Biochemist: The site on this Aphanomyces PH domain-containing protein combines an exposed strand edge with a helix bearing both aromatic and charged side chains. How does a minibinder satisfy backbone hydrogen bonds, greasy surfaces and charges at once?

The target is MSIINLDDNVKQGVLYKRGAGGFLKRKNWKRRYFQLNDGELRYYDTTSGVQKGVVRLSTNDFVEIMPRDCYKTGTSASTEWRLAVNTPSRRFFLSASTEYDMYQWADAITRALPASRRILYQMH

The starting binder is EEHFILLFALLLRKNRGDDHRVDIEISDDDITIRFLDLSRPPREIITSAERYFKIISQDGDTITLRPGKSARELLLQ

Structure prediction before any mutation:
Amino acid sequence: MSIINLDDNVKQGVLYKRGAGGFLKRKNWKRRYFQLNDGELRYYDTTSGVQKGVVRLSTNDFVEIMPRDCYKTGTSASTEWRLAVNTPSRRFFLSASTEYDMYQWADAITRALPASRRILYQMH
Amino acid sequence: EEHFILLFALLLRKNRGDDHRVDIEISDDDITIRFLDLSRPPREIITSAERYFKIISQDGDTITLRPGKSARELLLQ
């Protein structure tokens, strides 16, 4: 078995992240490579590998499984398996490839929180 | 390291038929679940949980579980 970034990354893989949009711009789901490590959720362009951003997990952040206010738009390749990462200043929507992967990401992100490890979960 | 949320989510899926809104808190050894729309956890959830988890406490709408030896069997369902 190869030890590739296991000590450095709690979880990694592809997620769709909903773009911020802008004036006259549609909020679209974007395919990103995510790495969770050392309390940070970093994401990268899947083709170029350029880092596109980071979510520094902090006290009072929490994960939501299947958030009710997160609609799939158009015919994007994102799935129904939705997560929200909530910070005091921003609400990030993510889409996992499978239901199982959604639960695994929710667990991993929540365990990386520095204090209270809380999830809001709603089963349909 | 156990994936407590995954295990509990699979337990809820095993008991399909009712919608559940829960607030979940994870400690080092335990998972605490508060059922947001109910006065106490559904009986069928408690019965199913006893197979895969040890019930540490149960108080009102809240139940605290510790994964037992059989908890990983949920992953095979």
């Amino acid at each position: 078995m190869s030890i590739i970034n296991l000590d450095d990354n709690v979880k990694q893989g592809v997620l769709y992240k909903r773009g911020a949009g802008g004036f006259l711009k549609r909020k679209n789901w974007k395919r990103r490579y995510f790495q969770l490590n050392d309390g940070e959720l970093r994401y990268y362009d899947t083709t170029s590998g350029v880092q596109k951003g980071v979510v520094r997990l902090s006290t009072n952040d929490f994960v939501e499984i299947m958030p009710r206010d997160c609609y799939k738009t158009g015919t994007s390749a994102s799935t129904e398996w939705r997560l929200a990462v909530n910070t005091p200043s921003r609400r990030f929507f993510l889409s996992a490839s499978t239901e199982y992967d959604m639960y695994q990401w929710a667990d991993a992100i929540t365990r990386a929180l520095p204090a209270s490890r809380r999830i809001l979960y709603q089963m349909h | 390291e156990e994936h407590f949320i995954l295990l509990f989510a699979l337990l809820l899926r095993k008991n399909r038929g009712d919608d559940h809104r829960v607030d979940i808190e994870i400690s080092d050894d335990d998972i605490t679940i508060r059922f947001l729309d109910l006065s106490r956890p559904p009986r069928e959830i408690i019965t199913s949980a006893e197979r895969y988890f040890k019930i540490i406490s149960q108080d009102g709408d809240t139940i605290t579980l510790r994964p037992g030896k059989s908890a990983r069997e949920l992953l095979l369902q």

Structural biologist: It begins by pairing its first strand with the target's edge and laying its first helix against the target's helix. All structures and outcomes here are computed, and none is measured.

Biochemist: What about F4L/L6F/R21L/L36M? Binder F4 makes a backbone hydrogen bond to target D107, L6 contacts Y100 and Y103, R21 lies against Q122 near positive R68, and L36 grazes L120.

Structural biologist: Predicted affinity falls. F6 keeps both tyrosines and L21 reaches target L120, but L4 loses the hydrogen bond. No single mutation can be blamed.

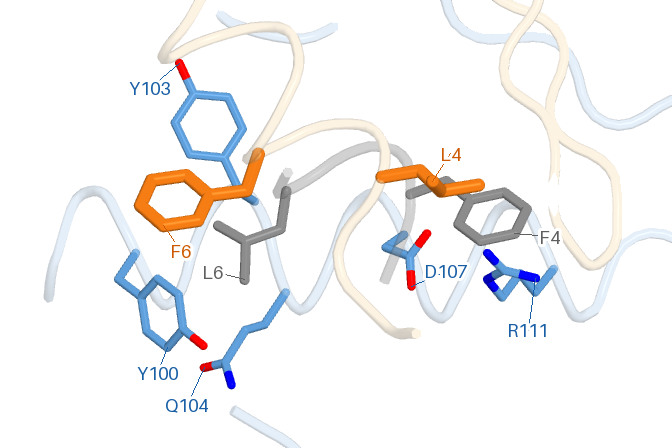
L6F and F4L near target Y100, Y103 and D107, with old side chains gray, new ones orange and target residues blue. These views use one predicted model apiece and draw its polar contacts as dashes; the text goes by what most predictions agree on, which may be fewer bonds.

Biochemist: And F4L alone, at that contact with target D107?

Structural biologist: It is predicted to be neutral. L4 only brushes D107, so the aromatic ring seems dispensable, and the previous loss probably involves the other mutations.

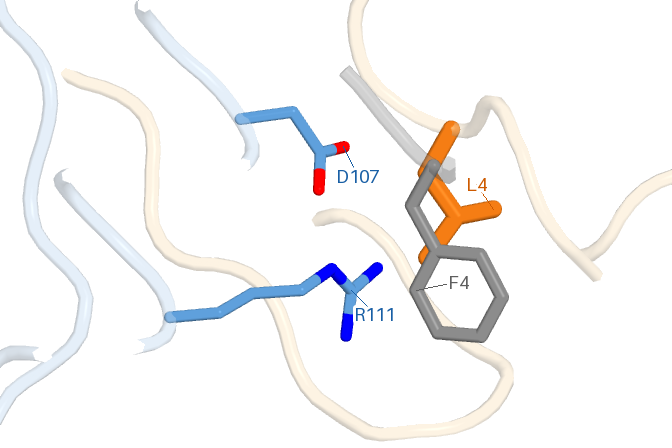
F4L beside target D107 and R111.

Biochemist: Take D23F/L36F/L75F. Binder D23 forms a salt bridge with target R118, L36 is at the fringe of L120, and L75 touches Y100.

Structural biologist: The modelled interaction gets weaker, and no reliable binding arrangement emerges. The added rings may be too bulky, but their effects can't be separated.

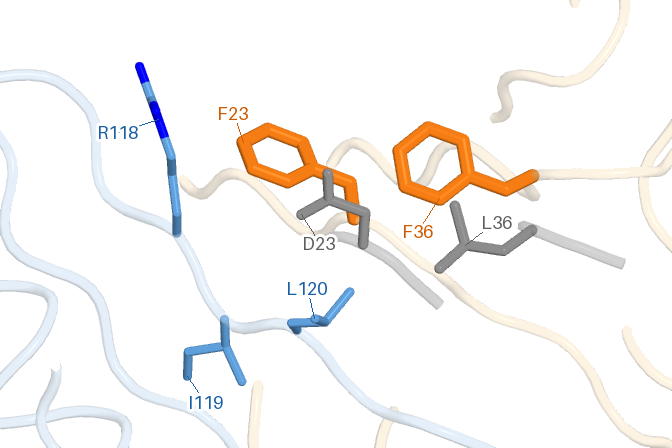
D23F and L36F near target R118, I119 and L120.

Biochemist: What does A9L do? That helix alanine sits against target Y103 and Y121.

Structural biologist: Predicted affinity rises sharply, making this the baseline. L9 keeps both tyrosines and reaches target I65, while binder L6 and L10 gain contacts on the target's helix. Leucine probably fills a hydrophobic hollow that alanine's methyl leaves partly empty.

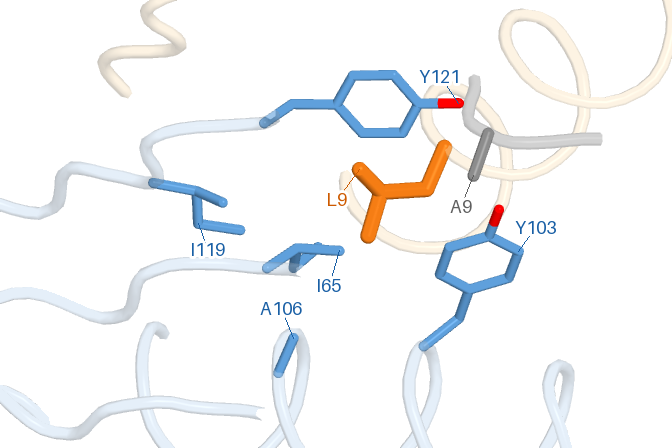
A9L among target I65, Y103, A106, I119 and Y121.

Biochemist: Consider E2K/I5R/L6F/D19S. Binder L6 now lies along target Y100, Y103, Q104 and D107; the other three make only glancing contacts.

Structural biologist: The set is predicted to be strongly deleterious, with the binder's placement uncertain. Added positive charge near target R111 could contribute, as could crowding by F6.

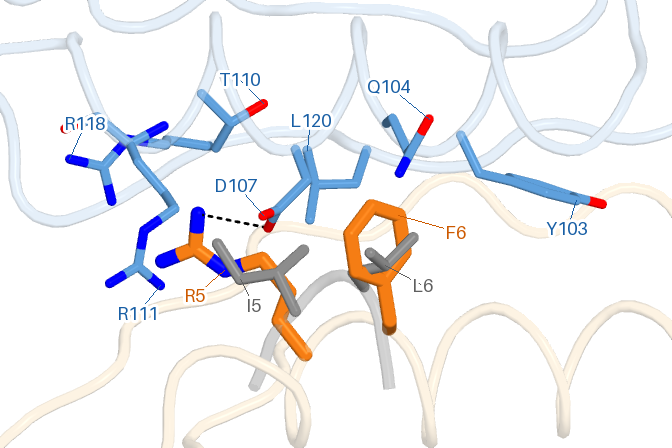
L6F and I5R near target Y103, D107, T110 and R111.

Biochemist: How about L9M/L12N/R21K? Binder L9 occupies that hollow, L12 covers target Y121, and R21 leans on R68.

Structural biologist: The modelled interaction gets much weaker, leaving no dependable structure. Flexible methionine and polar asparagine may cover the aromatic patch poorly, though neither is tested alone.

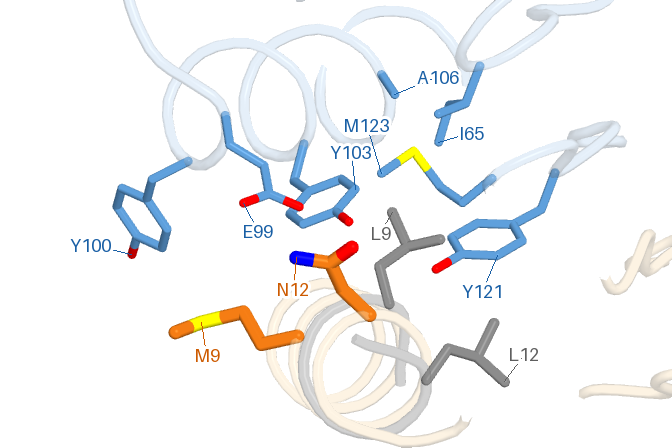
L9M and L12N overlaid on the earlier pose, near target I65, Y103 and Y121.

Biochemist: Then L12Y/R16H/I24M/I26E? Binder L12 touches target Y121, R16 hydrogen-bonds to H124's backbone, and I24 and I26 pair with I119 and R117.

Structural biologist: Predicted affinity falls steeply. Without a credible complex, I can only suspect that altering helix, loop and strand together spoils the fit.

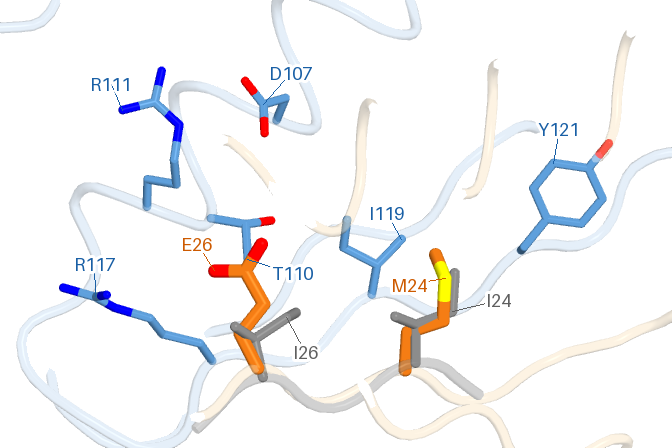
I24M and I26E overlaid on the earlier pose, near target R117, I119 and Y121.

Biochemist: What of L9E by itself, replacing the leucine between target I65, Y103 and Y121?

Structural biologist: It is predicted to be severely deleterious, and the binder has no well-defined position. Burying a carboxylate there would likely strip away its water without supplying a countercharge.

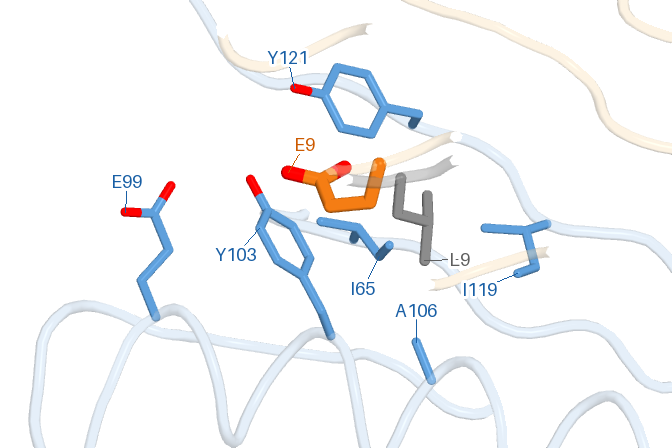
L9E overlaid on the earlier pose, among target I65, Y103 and Y121.

Biochemist: And I5L/L9H/L10I/E25K? Besides L9 in the hollow, binder L10 meets target Y100 and Y103, while I5 skims I119 and E25 skims R117 and R118.

Structural biologist: The modelled interaction gets far weaker, again without a trustworthy arrangement. Polar histidine in the hollow is a plausible culprit, but so is lysine beside the arginines.

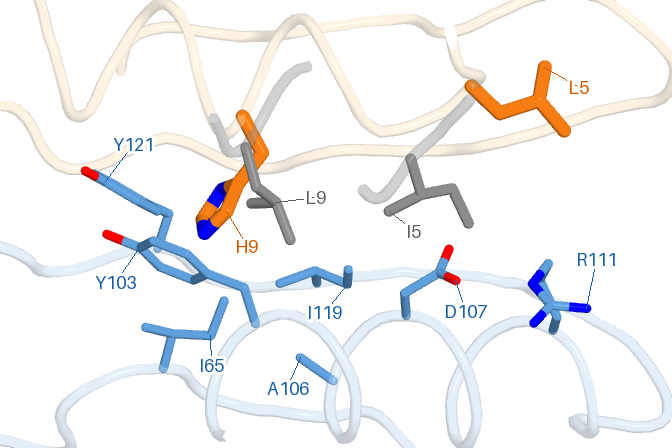
L9H and I5L overlaid on the earlier pose, near target I65, Y103 and I119.

Biochemist: D23K reverses the charge in the salt bridge with target R118. What follows?

Structural biologist: Predicted affinity hardly moves, and the baseline stays. K23 puts like charges together, so the bridge apparently adds little, perhaps because water screens it.

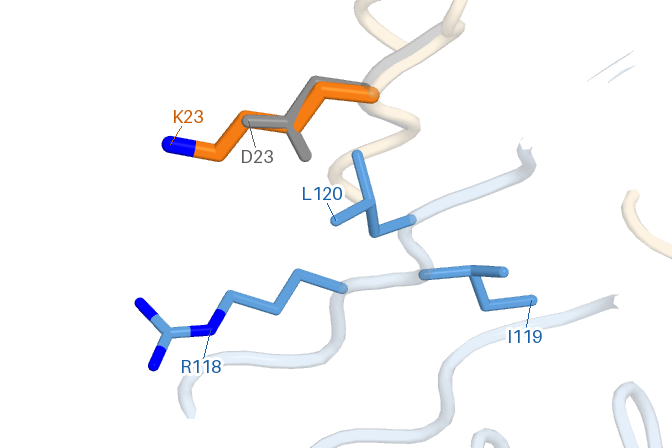
D23K beside target R118, I119 and L120.

Biochemist: What about R21T/D23A/R43E? Binder R21 presses against target R68, D23 bridges to R118, and R43 has no lasting target contact.

Structural biologist: Predicted affinity rises, and all three enter the baseline. T21 rests on target L120 and hydrogen-bonds to Q122; A23 makes little contact and E43 nothing steady. Threonine suits strands and removes a likely repulsion, though the credit belongs to the set.

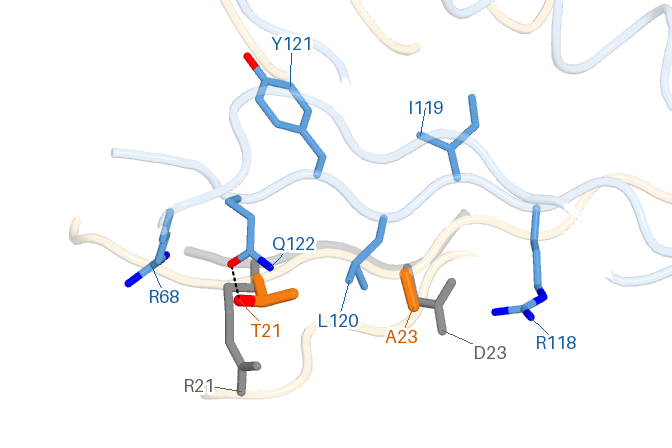
R21T and D23A near target R68, R118, L120 and Q122.

Biochemist: Take H3S/I5L/D19N/H20D. Binder H3 hydrogen-bonds to target D107, I5 touches D107 and R111, N19's predecessor D19 contacts H124, and H20 pairs with M123.

Structural biologist: The combination is predicted to be beneficial and becomes the baseline. S3 hydrogen-bonds to both D107 and R111, and L5 lies against D107, T110 and I119. D20 preserves the backbone pairing, while N19 touches only lightly. A snugger fit at the helix's start may explain the gain.

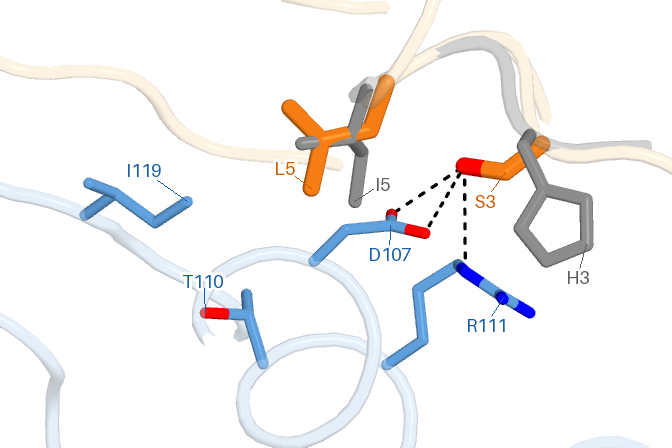
I5L and H3S near target D107, T110, R111 and I119.

Biochemist: E25D shortens a side chain lying against target R118. Does that matter?

Structural biologist: The modelled interaction gets stronger, so D25 joins the baseline. It adds a salt bridge to R118, probably because its shorter reach positions the carboxylate well. Elsewhere, binder L9 gains target I119 and R16 gains M66 and Y103, although R13 loses its bridge to E99.

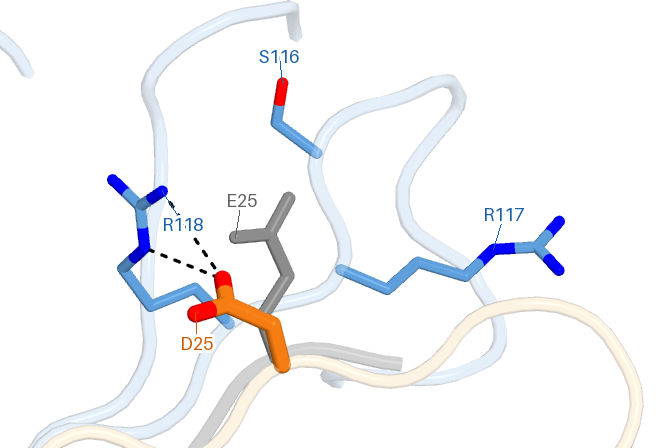
E25D beside target S116, R117 and R118.

Biochemist: And I45S, where the binder's second helix touches target M123?

Structural biologist: Predicted affinity falls. Serine makes no steady contact, and binder L9 and R16 lose their recent gains. Isoleucine probably supplies nonpolar cover for the methionine.

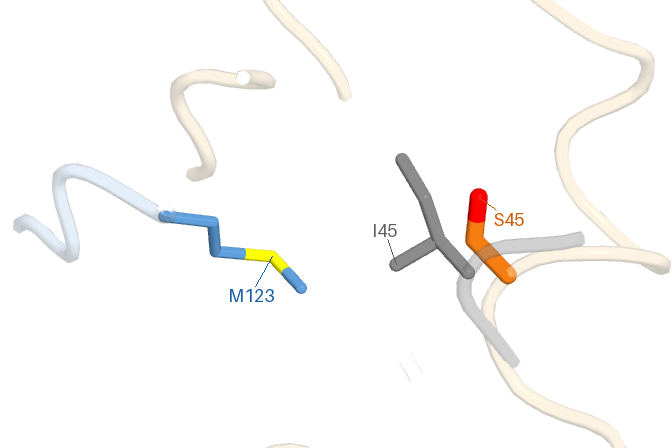
I45S beside target M123.

Biochemist: T21V swaps a hydroxyl for a methyl. In the baseline, that threonine touches target L120 and hydrogen-bonds to R68 and Q122.

Structural biologist: It is predicted to be deleterious. Valine contacts Q122 but cannot make those side-chain hydrogen bonds. Since the shapes are so similar, the hydroxyl is probably what counts.

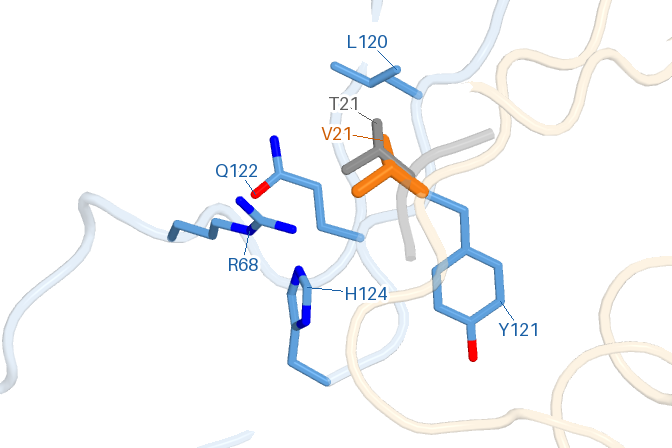
T21V near target R68, L120 and Q122.

Biochemist: What about S3Q/V22L/I24L? Binder S3 bonds to target D107 and R111, while V22 and I24 pair with Y121 and I119.

Structural biologist: The modelled interaction gets weaker. Backbone pairing survives, but Q3 loses serine's hydrogen bonds and L22 loses valine's contact with target M123. Leucine also favors strands less than valine or isoleucine, so several causes are possible.

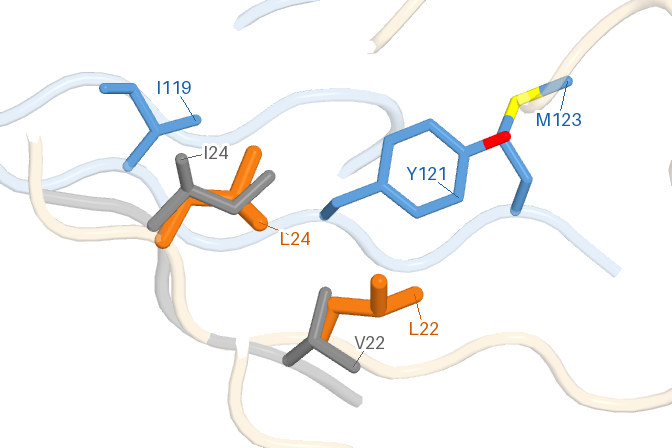
V22L and I24L near target I119, Y121 and M123.

Biochemist: And L10M/D18G/T21V/D25E? Binder L10 contacts target Y100 and Y103, D18 grazes M123 and H124, T21 bonds to R68 and Q122, and D25 bridges to R118.

Structural biologist: Predicted affinity falls. M10 keeps both tyrosines and G18 remains peripheral, but V21 and E25 lose the polar links. That agrees with the single mutants at those two positions.

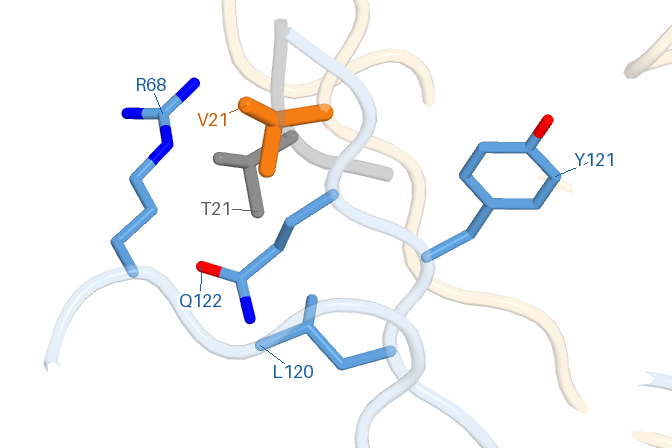
T21V near target R68, L120, Y121 and Q122.

Biochemist: Which design comes out best overall?

Structural biologist: The one carrying H3S/I5L/A9L/D19N/H20D/R21T/D23A/E25D/R43E. Its predicted affinity is far above the start's, and its interface is modelled with confidence.

Its sequence is EESFLLLFLLLLRKNRGDNDTVAIDISDDDITIRFLDLSRPPEEIITSAERYFKIISQDGDTITLRPGKSARELLLQ

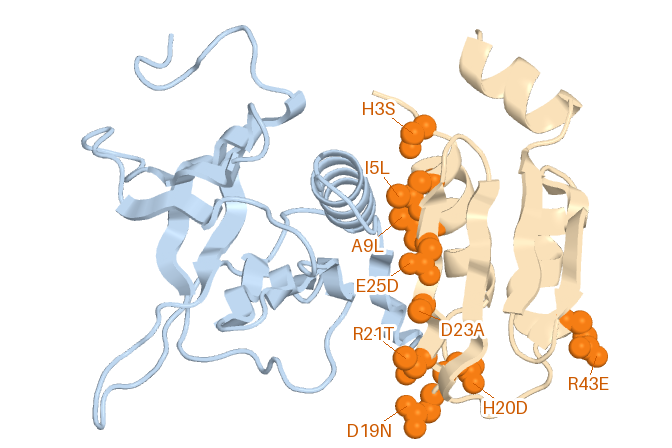
The final complex, with the target pale blue, the binder pale orange and side chains that differ from the start as orange spheres.

Biochemist: So what does this target want from a binder?

Structural biologist: The predictions favor a hydrophobic helix face beside a paired strand. The clearest preference is leucine at binder position 9, against target I65, Y103 and I119, with leucines 5, 6, 10 and 12 around it. Binder residues 20, 22, 24 and 26 pair through their backbones with target M123, Y121, I119 and R117, and nonpolar I45 covers M123.

Around that core, they favor short polar side chains: threonine at binder 21 for target R68 and Q122, aspartate at 25 for R118 and, less certainly, serine at 3 for D107 and R111. Binder positions 4 and 23 look more tolerant. They argue against leaving position 9 small or making it negative, removing the hydroxyl at 21, lengthening the acid at 25, or making 45 small and polar.